# Substitutions in a minibinder against a Bacillales FMN reductase-like protein

A loop tryptophan stands out at this site on an NADPH-dependent FMN reductase-like domain-containing protein from Bacillales, beside a largely nonpolar surface of helix and strands. All structures and binding changes described here are computed rather than measured.

Target sequence: MKKINIVGICGSLRESSINKQLLTCVGRALPGDWTFELADLSDIPLYNTDLEENLPIAVKRLAETVGNADAVIISTPEYNSSVPGVLKNAVDWLSRPAAGMPLSNKLVSVIGATPGMLGTVRAQLHLREILFALNVQLLRRPEVLIPQASSKFTADGEI

Starting binder, 65 residues: MDEEKKKLLKLIKRAAKMDKQMKKVGKFLLSQVFLLLYKIKYPDADDEEIEEFEEEIDEVWEEIQ

Predicted starting complex, target first:
């Protein structure tokens, strides 16, 4: 029987990221025979067409992780009213034929948490438009927009 | 009721009971996660089937309030 694998992508690199904690909570809620994996974005270089002939190893690893996933959950902070640069950069790489375009037809959902009041709504709107252009199978509802998240998490990552 | 749907609904109930603070914030998170899992198990589910499962999730959540 096929094991179901869910991949989480956090749009924040920092260790204490609220959005990383949110994905960790998702992983704990999954059925025990399903697997959950956080993708690593920390060493992915800025997208550059010149690098496509010798695909960076971090990009290969990300593309394989996403390609093997049954679904992807993206948890995004909101930086400057939009998607974080590190997340957009990862998506730019994953959009390329050289990386295998693993997001095409991939089942994807989007969540987000912020200390502020908007729950990353603008970042999520922008990200949904980006993913639509990449032929992603996007789960449309419900939206997960978690405002005032600093008061909703403990040191152990509980929501 | 489909056995896979019953299993998913049972897991939602368990997850929702584990953290009281999670009830307000966790409903939409858990709903989205379990709709995603439902779509993996039933990739051909149409919009009506998705809406039905979402309503069943809402019923479970209201039951445990």
């Amino acid at each position: 029987m096929k094991k179901i694998n869910i991949v989480g992508i956090c749009g924040s690199l920092r260790e204490s990221s609220i959005n990383k904690q949110l994905l960790t909570c998702v992983g704990r809620a999954l059925p025990g025979d399903w697997t959950f994996e956080l993708a690593d974005l920390s060493d992915i270089p800025l997208y550059n067409t010149d690098l496509e002939e010798n695909l960076p190893i971090a990009v290969k690893r990300l593309a394989e992780t996403v390609g093997n996933a049954d679904a992807v959950i993206i948890s995004t902070p909101e930086y400057n009213s939009s998607v974080p640069g590190v997340l957009k950069n990862a998506v730019d790489w994953l959009s390329r034929p050289a990386a295998g375009m693993p997001l095409s037809n991939k089942l994807v959902s989007v969540i987000g948490a912020t200390p502020g009041m908007l729950g990353t709504v603008r970042a999520q709107l922008h990200l949904r438009e980006i993913l639509f252009a990449l032929n992603v199978q996007l789960l449309r509802r419900p939206e997960v927009l978690i405002p005032q998240a600093s008061s909703k998490f403990t040191a152990d990552g509980e929501i | 009721m489909d056995e896979e749907k019953k299993k998913l609904l049972k897991l939602i109930k368990r997850a929702a009971k584990m953290d009281k603070q999670m009830k307000k914030v966790g409903k939409f998170l858990l709903s989205q996660v379990f709709l995603l899992l439902y779509k993996i198990k039933y990739p051909d589910a149409d919009d009506e089937e998705i809406e039905e499962f979402e309503e069943e999730i809402d019923e479970v959540w209201e039951e445990i309030q």

The binder lays its second helix across the site, flanked by contacts from the first and third. Each round applies substitutions to the parent, meaning the best design so far.

## Round 1: K39G and E54R

Binder Lys39, in helix 2, rests against target Leu107, while Glu54, in helix 3, forms a salt bridge with target Arg141. There is reason to expect that K39G with E54R makes binding much weaker. No reliable placement emerges. Glycine may loosen the helix and arginine may repel Arg141, but their effects are not separated.

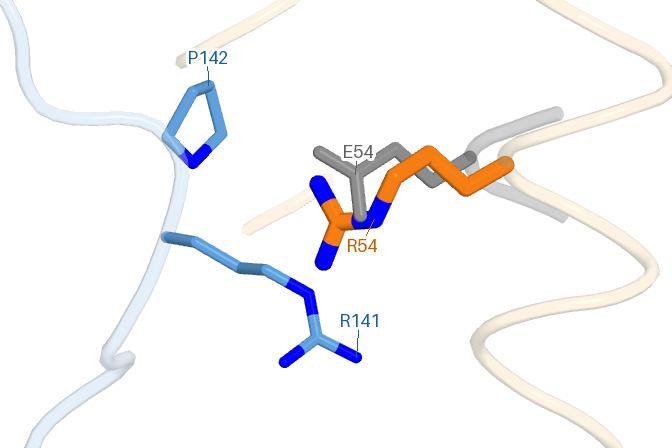
E54R near target Arg141 and Pro142, overlaid on the parent's pose, with the old side chain gray, the new one orange and target residues blue. The close-ups each come from a single predicted structure, whose polar contacts are dashed; the text follows the consensus of the predictions, so the two can differ.

## Round 2: L30Y

Binder Leu30, in helix 2, has no lasting contact with the target. Compared with the parent, the L30Y binder shows a predicted loss of affinity. The tyrosine reaches target Ala29, an added contact that does not explain the decline.

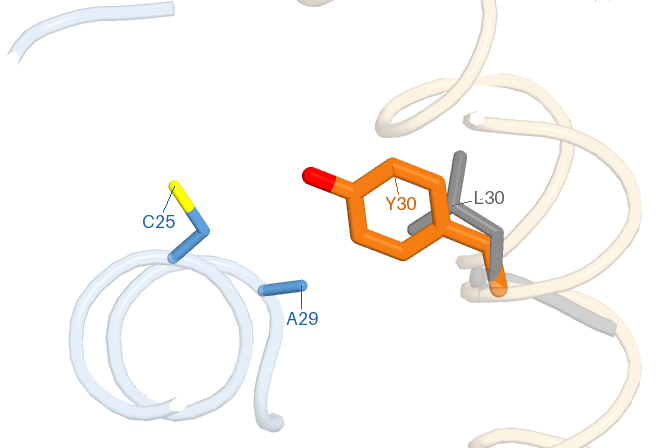
L30Y with target Cys25 and Ala29.

## Round 3: Q32R, V33Y, L37H and I40L

Along binder helix 2, Gln32 hydrogen-bonds to target Ser109 and the backbone of Val110 and Pro142. Binder Val33 meets target Val26, while Leu37 and Ile40 flank target Trp34. Together, the substitutions are predicted to destabilize the complex severely. The variant cannot be placed with confidence, possibly because larger or more polar groups crowd the contact face.

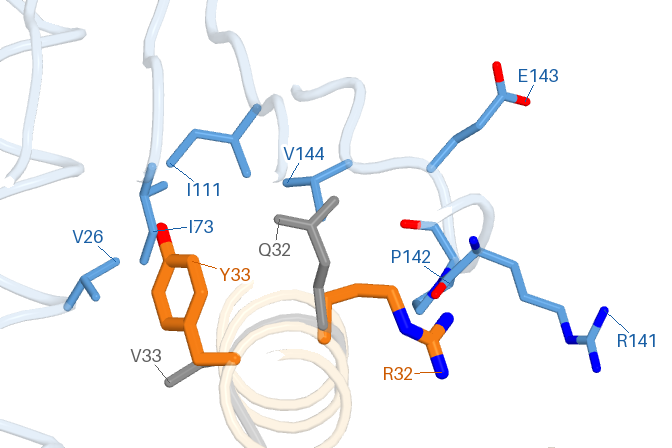
V33Y and Q32R overlaid on the parent's pose, near target Val26, Ile111 and Pro142.

## Round 4: L30Y, L36K, K41M and E51R

Binder Leu36 sits among target Ala71, Ile73, Leu107 and Leu139, and binder Lys41 lies against target Trp34. The binder's Leu30 and Glu51 lack stable contacts. The variant is predicted to engage the target far less strongly than the parent. Its position is uncertain. Burying a lysine in the nonpolar pocket at binder position 36 is a likely cost, though it is not isolated.

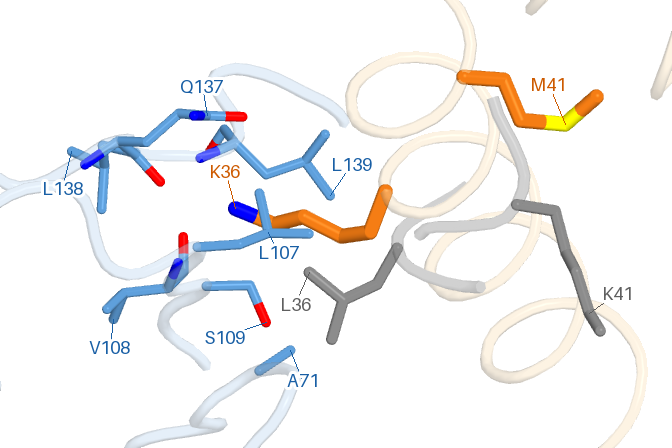
L36K and K41M overlaid on the parent's pose, near target Ala71, Leu107 and Leu139.

## Round 5: L37R and E54D

Binder Leu37 contacts target Ile6, Leu30, Pro31 and Trp34, and binder Glu54 pairs with target Arg141. With L37R and E54D in place, the binder is expected to bind much worse. No dependable pose results. Arginine brings charge to a nonpolar patch, and the shorter aspartate may fall short of Arg141.

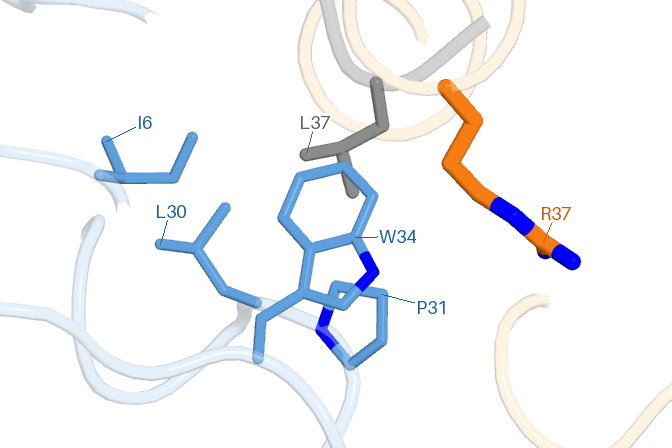
L37R with target Ile6, Leu30, Pro31 and Trp34.

## Round 6: L37F and I40V

Binder Leu37 occupies that same patch, and Ile40 touches target Ile4, Trp34, Asp70 and Ala71. This variant is predicted to bind the target better. Phe37 trades target Ile6 for Ala29, while Val40 gives up only Ala71. Elsewhere, the binder's Lys24, Phe34 and Leu36 gain target Lys152, Ala29 and Ser109, respectively. The pair may let the helix settle more favorably, and both are carried forward.

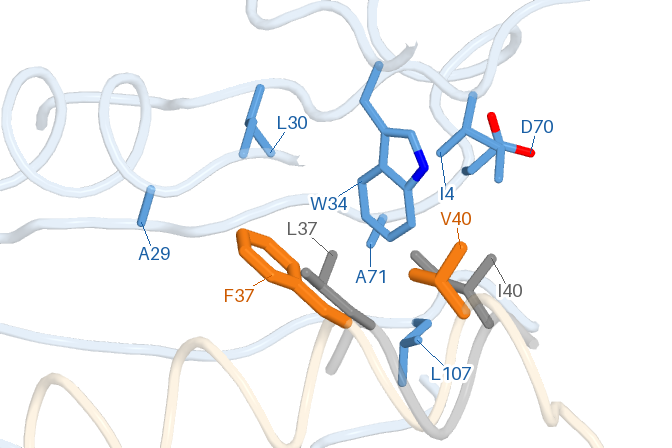
I40V and L37F with target Ile4, Ala29, Leu30, Trp34 and Asp70.

## Round 7: Q21F, F37L, E49D and E56M

Binder Gln21, in a loop, hydrogen-bonds to target Arg28 and touches Phe153. Binder Phe37 adjoins target Trp34, while Glu49 and Glu56 in helix 3 have no regular partners. These substitutions are expected to make binding weaker. Phe21 meets target Leu22, Cys25, Phe153 and Ile159 but cannot form the hydrogen bond, and binder Asp19 loses its salt bridge to Arg28. Leu37 keeps only target Leu30 and Trp34. These losses may outweigh the new nonpolar contacts.

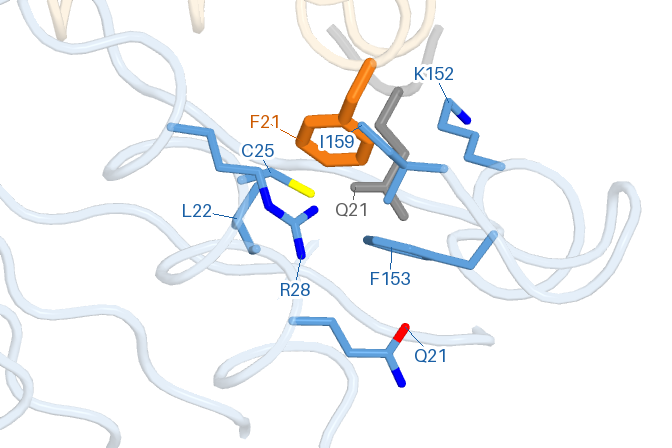
Q21F with target Leu22, Cys25, Arg28, Phe153 and Ile159.

## Round 8: V25D and E54R

Binder Val25, early in helix 2, touches target Ile146 and Phe153, and binder Glu54 bridges to target Arg141. Relative to the parent, the variant shows a loss of modelled affinity. Asp25 keeps Ile146 and forms a salt bridge with target Lys152, but Arg54 finds no partner and binder Asp19 loses target Arg28. The charge reversal is a plausible cause, although it is not tested alone.

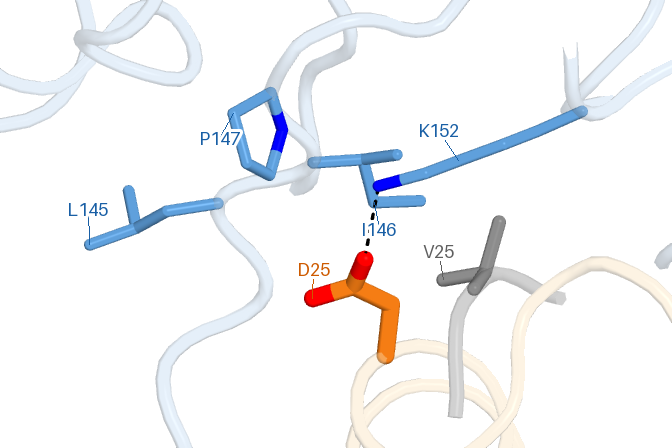
V25D with target Ile146 and Lys152, the parent overlaid on the variant's pose.

## Round 9: L36V

Binder Leu36 reaches target Ala71, Ile73, Leu107, Ser109 and Leu139. The computed outcome of L36V is a greatly destabilized complex. No convincing arrangement remains. Valine is also nonpolar, but it is shorter and less suited to a helix, so this pocket probably depends on leucine's reach and shape.

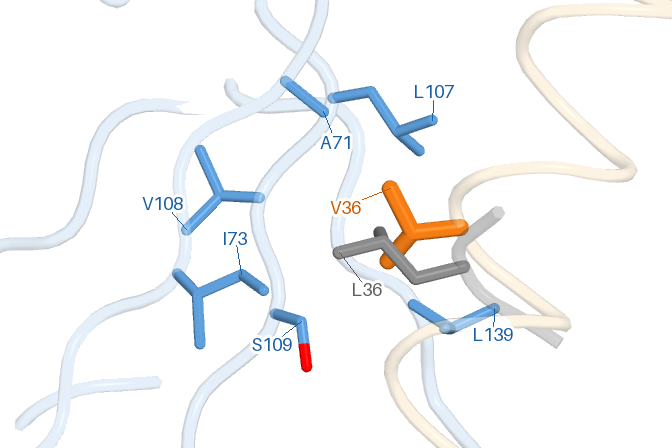
L36V with target Ala71, Ile73, Leu107, Ser109 and Leu139.

## Round 10: Q21M and V40R

Binder Gln21 contacts target Arg28 and Phe153, and binder Val40 sits against target Ile4, Trp34 and Asp70. In the prediction, the variant engages the target much less strongly than the parent. Its placement is unresolved. Methionine forfeits the hydrogen bond to Arg28, and arginine may be too bulky for valine's space despite the nearby Asp70.

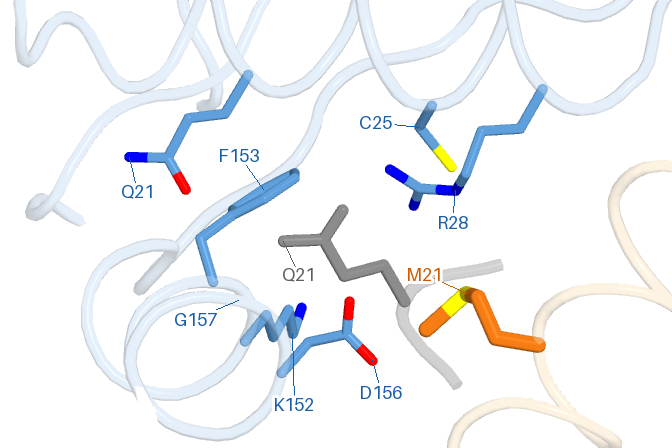
Q21M overlaid on the parent's pose, near target Cys25, Arg28 and Phe153.

## Round 11: K41S

Binder Lys41, toward the end of helix 2, lies along target Ile4 and Trp34. With K41S, the binder is expected to bind far worse. The prediction settles on no trustworthy pose. Lysine's long hydrocarbon stem probably covers the tryptophan in a way serine cannot, though its charge may also matter.

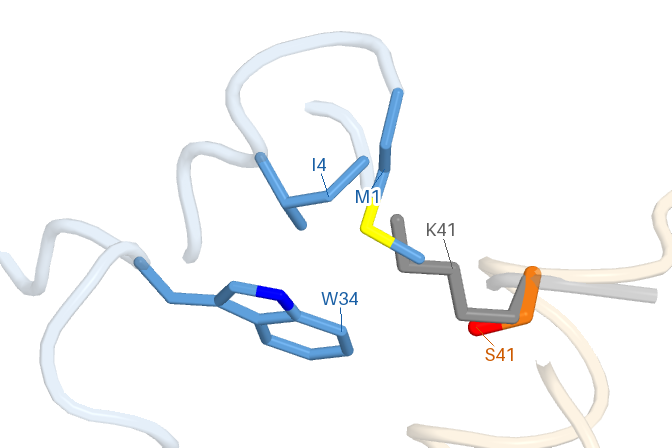
K41S with target Met1, Ile4 and Trp34.

## Round 12: E54V

Binder Glu54 supplies the salt bridge to target Arg141. The E54V variant is predicted to bind worse. Valine makes no persistent contact, while binder Lys24 loses target Lys152 and binder Gln21 gains a hydrogen bond to the backbone of target Gly157. This lone substitution suggests that the charge pair contributes, consistent with the earlier variants at this position.

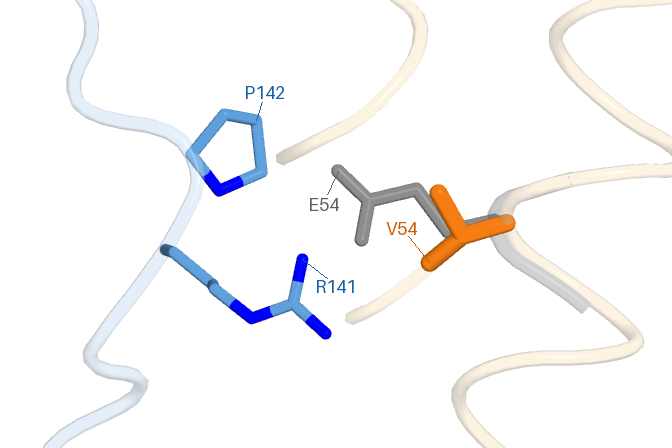
E54V with target Arg141 and Pro142.

## Round 13: V25D, Q32N, F37A and D47E

Binder Val25 touches target Ile146 and Phe153, and Gln32 hydrogen-bonds to target Ser109 and nearby backbone. Binder Phe37 spans target Ala29 to Trp34, and Asp47 in helix 3 pairs with target Arg140. There is reason to expect that this combination makes binding stronger.

Asp25 now lies against target Lys152. Asn32 keeps the bonds to Ser109 and the Pro142 backbone, Ala37 retains only Trp34, and Glu47 preserves the salt bridge. The binder's Asp19, Val33 and Lys39 gain target Ile159, Leu30 and Leu139, respectively. Smaller side chains may let the helix reseat, but no substitution can be credited alone. All four are carried forward.

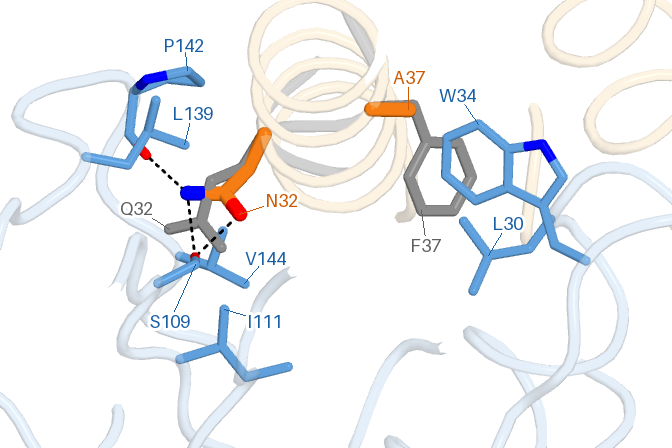
Q32N and F37A with target Leu30, Trp34, Ser109, Pro142 and Val144.

## Round 14: K7M, R14M, L36Q and E54M

In binder helix 1, Lys7 pairs with target Asp33, while Arg14 has no fixed partner. Binder Leu36 fills its pocket and Glu54 pairs with target Arg141. Against the parent, the variant shows a large predicted loss of affinity. Its binding mode is undefined. Removing salt bridges and putting an amide in a nonpolar pocket could each contribute.

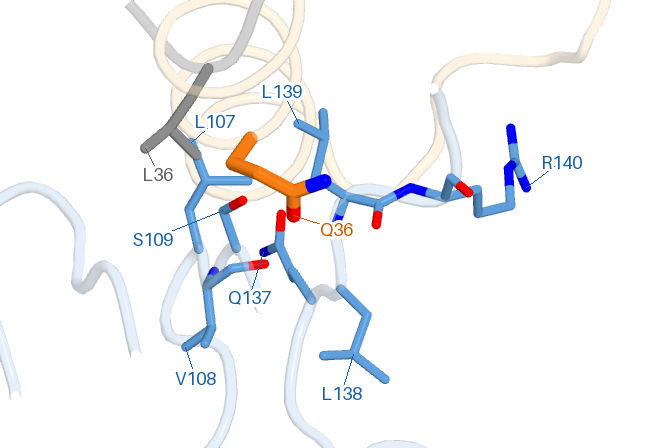
L36Q overlaid on the parent's pose, near target Leu107, Ser109 and Leu139.

## Round 15: F28T

Binder Phe28, in helix 2, rests on target Pro142. F28T is predicted to destabilize the complex. Threonine touches Pro142 and Val144, but binder Leu29 loses Val144 and binder Lys39 loses target Leu139. An aromatic face probably covers the proline ring better than a small polar group does.

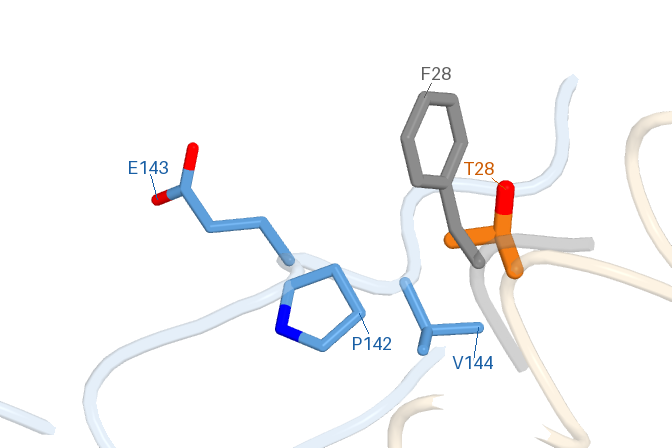
F28T with target Pro142, Glu143 and Val144.

## Round 16: F34Q, L36Y, V40F and E51M

Binder Phe34 touches target Ala29, Leu36 occupies the pocket beside target Ile73, and Val40 adjoins target Trp34. Binder Glu51 only grazes target Arg141. The variant is computed to engage the target far less strongly than the parent. No credible pose is found. Added rings at binder positions 36 and 40 may overfill the interface, though the other substitutions could share responsibility.

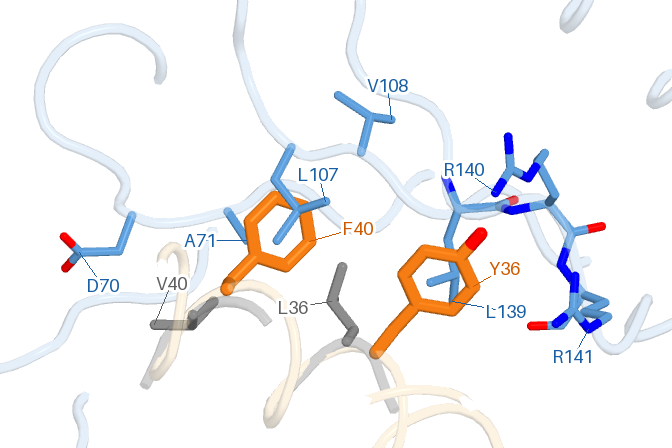
L36Y and V40F overlaid on the parent's pose, near target Asp70, Ala71, Leu107 and Leu139.

## Round 17: L30Y

In the current parent, binder Leu30 just brushes target Ala29. With L30Y in place, the binder is expected to bind better. Tyr30 contacts both Ala29 and target Ile159, and is carried forward. The same substitution was unfavorable in round 2, where it reached only Ala29, so the intervening changes may have brought Ile159 within reach.

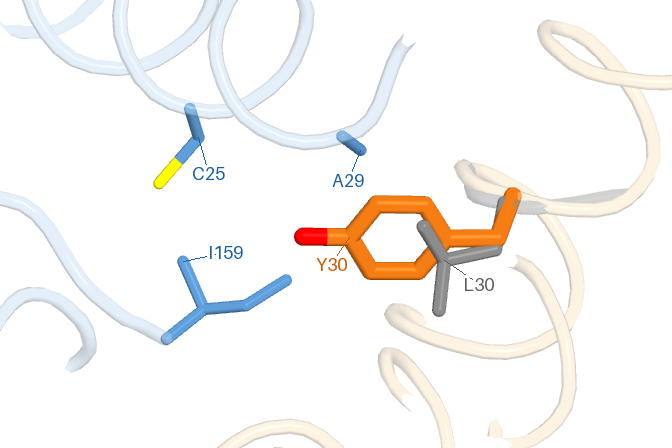
L30Y with target Cys25, Ala29 and Ile159.

## Round 18: L36Y

Binder Leu36 contacts target Ala71, Ile73, Leu107, Ser109 and Leu139. The L36Y variant is predicted to bind worse. Tyrosine adds target Ile6, Val72 and Val108 and hydrogen-bonds to the Val72 backbone, but loses Ile73 and Leu139. The binder's Asn32, Val40 and Lys41 also lose target Leu139, Asp70 and Ile4, respectively. The larger ring seems to fit only by disturbing its neighbors.

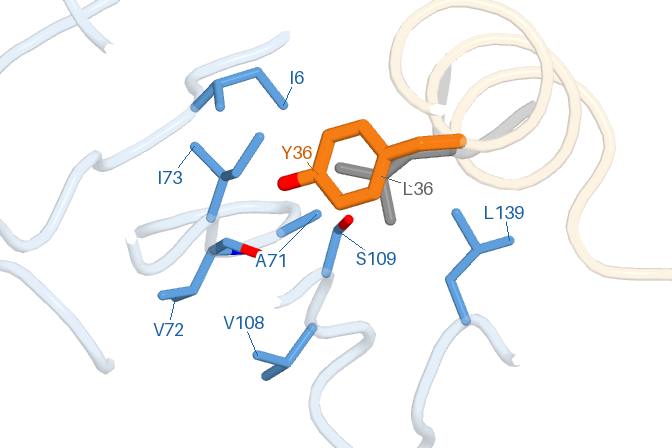
L36Y with target Ile6, Val72, Ile73, Val108 and Leu139.

## The final design

The best design comes from round 17 and carries V25D, L30Y, Q32N, L37A, I40V and D47E. Its modelled interface is confident, and it is predicted to bind far better than the starting binder.

Final sequence: MDEEKKKLLKLIKRAAKMDKQMKKDGKFLYSNVFLLAYKVKYPDADEEEIEEFEEEIDEVWEEIQ

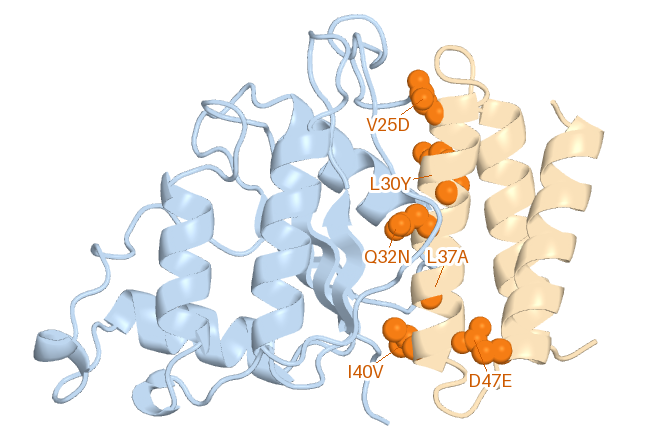
The final complex, with the target pale blue, the binder pale orange and side chains that differ from the start as orange spheres.

## What the target wants

The predictions favor a mostly nonpolar helix fitted closely to the target's strands. Leucine is preferred at binder position 36, where both smaller and larger replacements fare worse. Around target Trp34, they favor lysine at binder position 41, a compact nonpolar residue at 40 and a nonpolar residue at 37, where alanine suffices in the final combination.

Phenylalanine at binder position 28 suits target Pro142, and an amide at 32 supplies hydrogen bonds to target Ser109 and the Pro142 backbone. Tyrosine at binder position 30 is favored in the setting where it also reaches target Ile159. At the edge, binder Glu54 is worth keeping opposite target Arg141. Binder Asp25 and Lys7 pair with target Lys152 and Asp33, though their separate contributions are untested.

The predictions argue against shortening binder Lys41, losing the aromatic ring at 28 or removing the acid at 54. Every variant with a charged or polar side chain at binder position 36, 37 or 40 also fares poorly, although most include other substitutions. Added contacts alone are an unreliable guide to predicted affinity.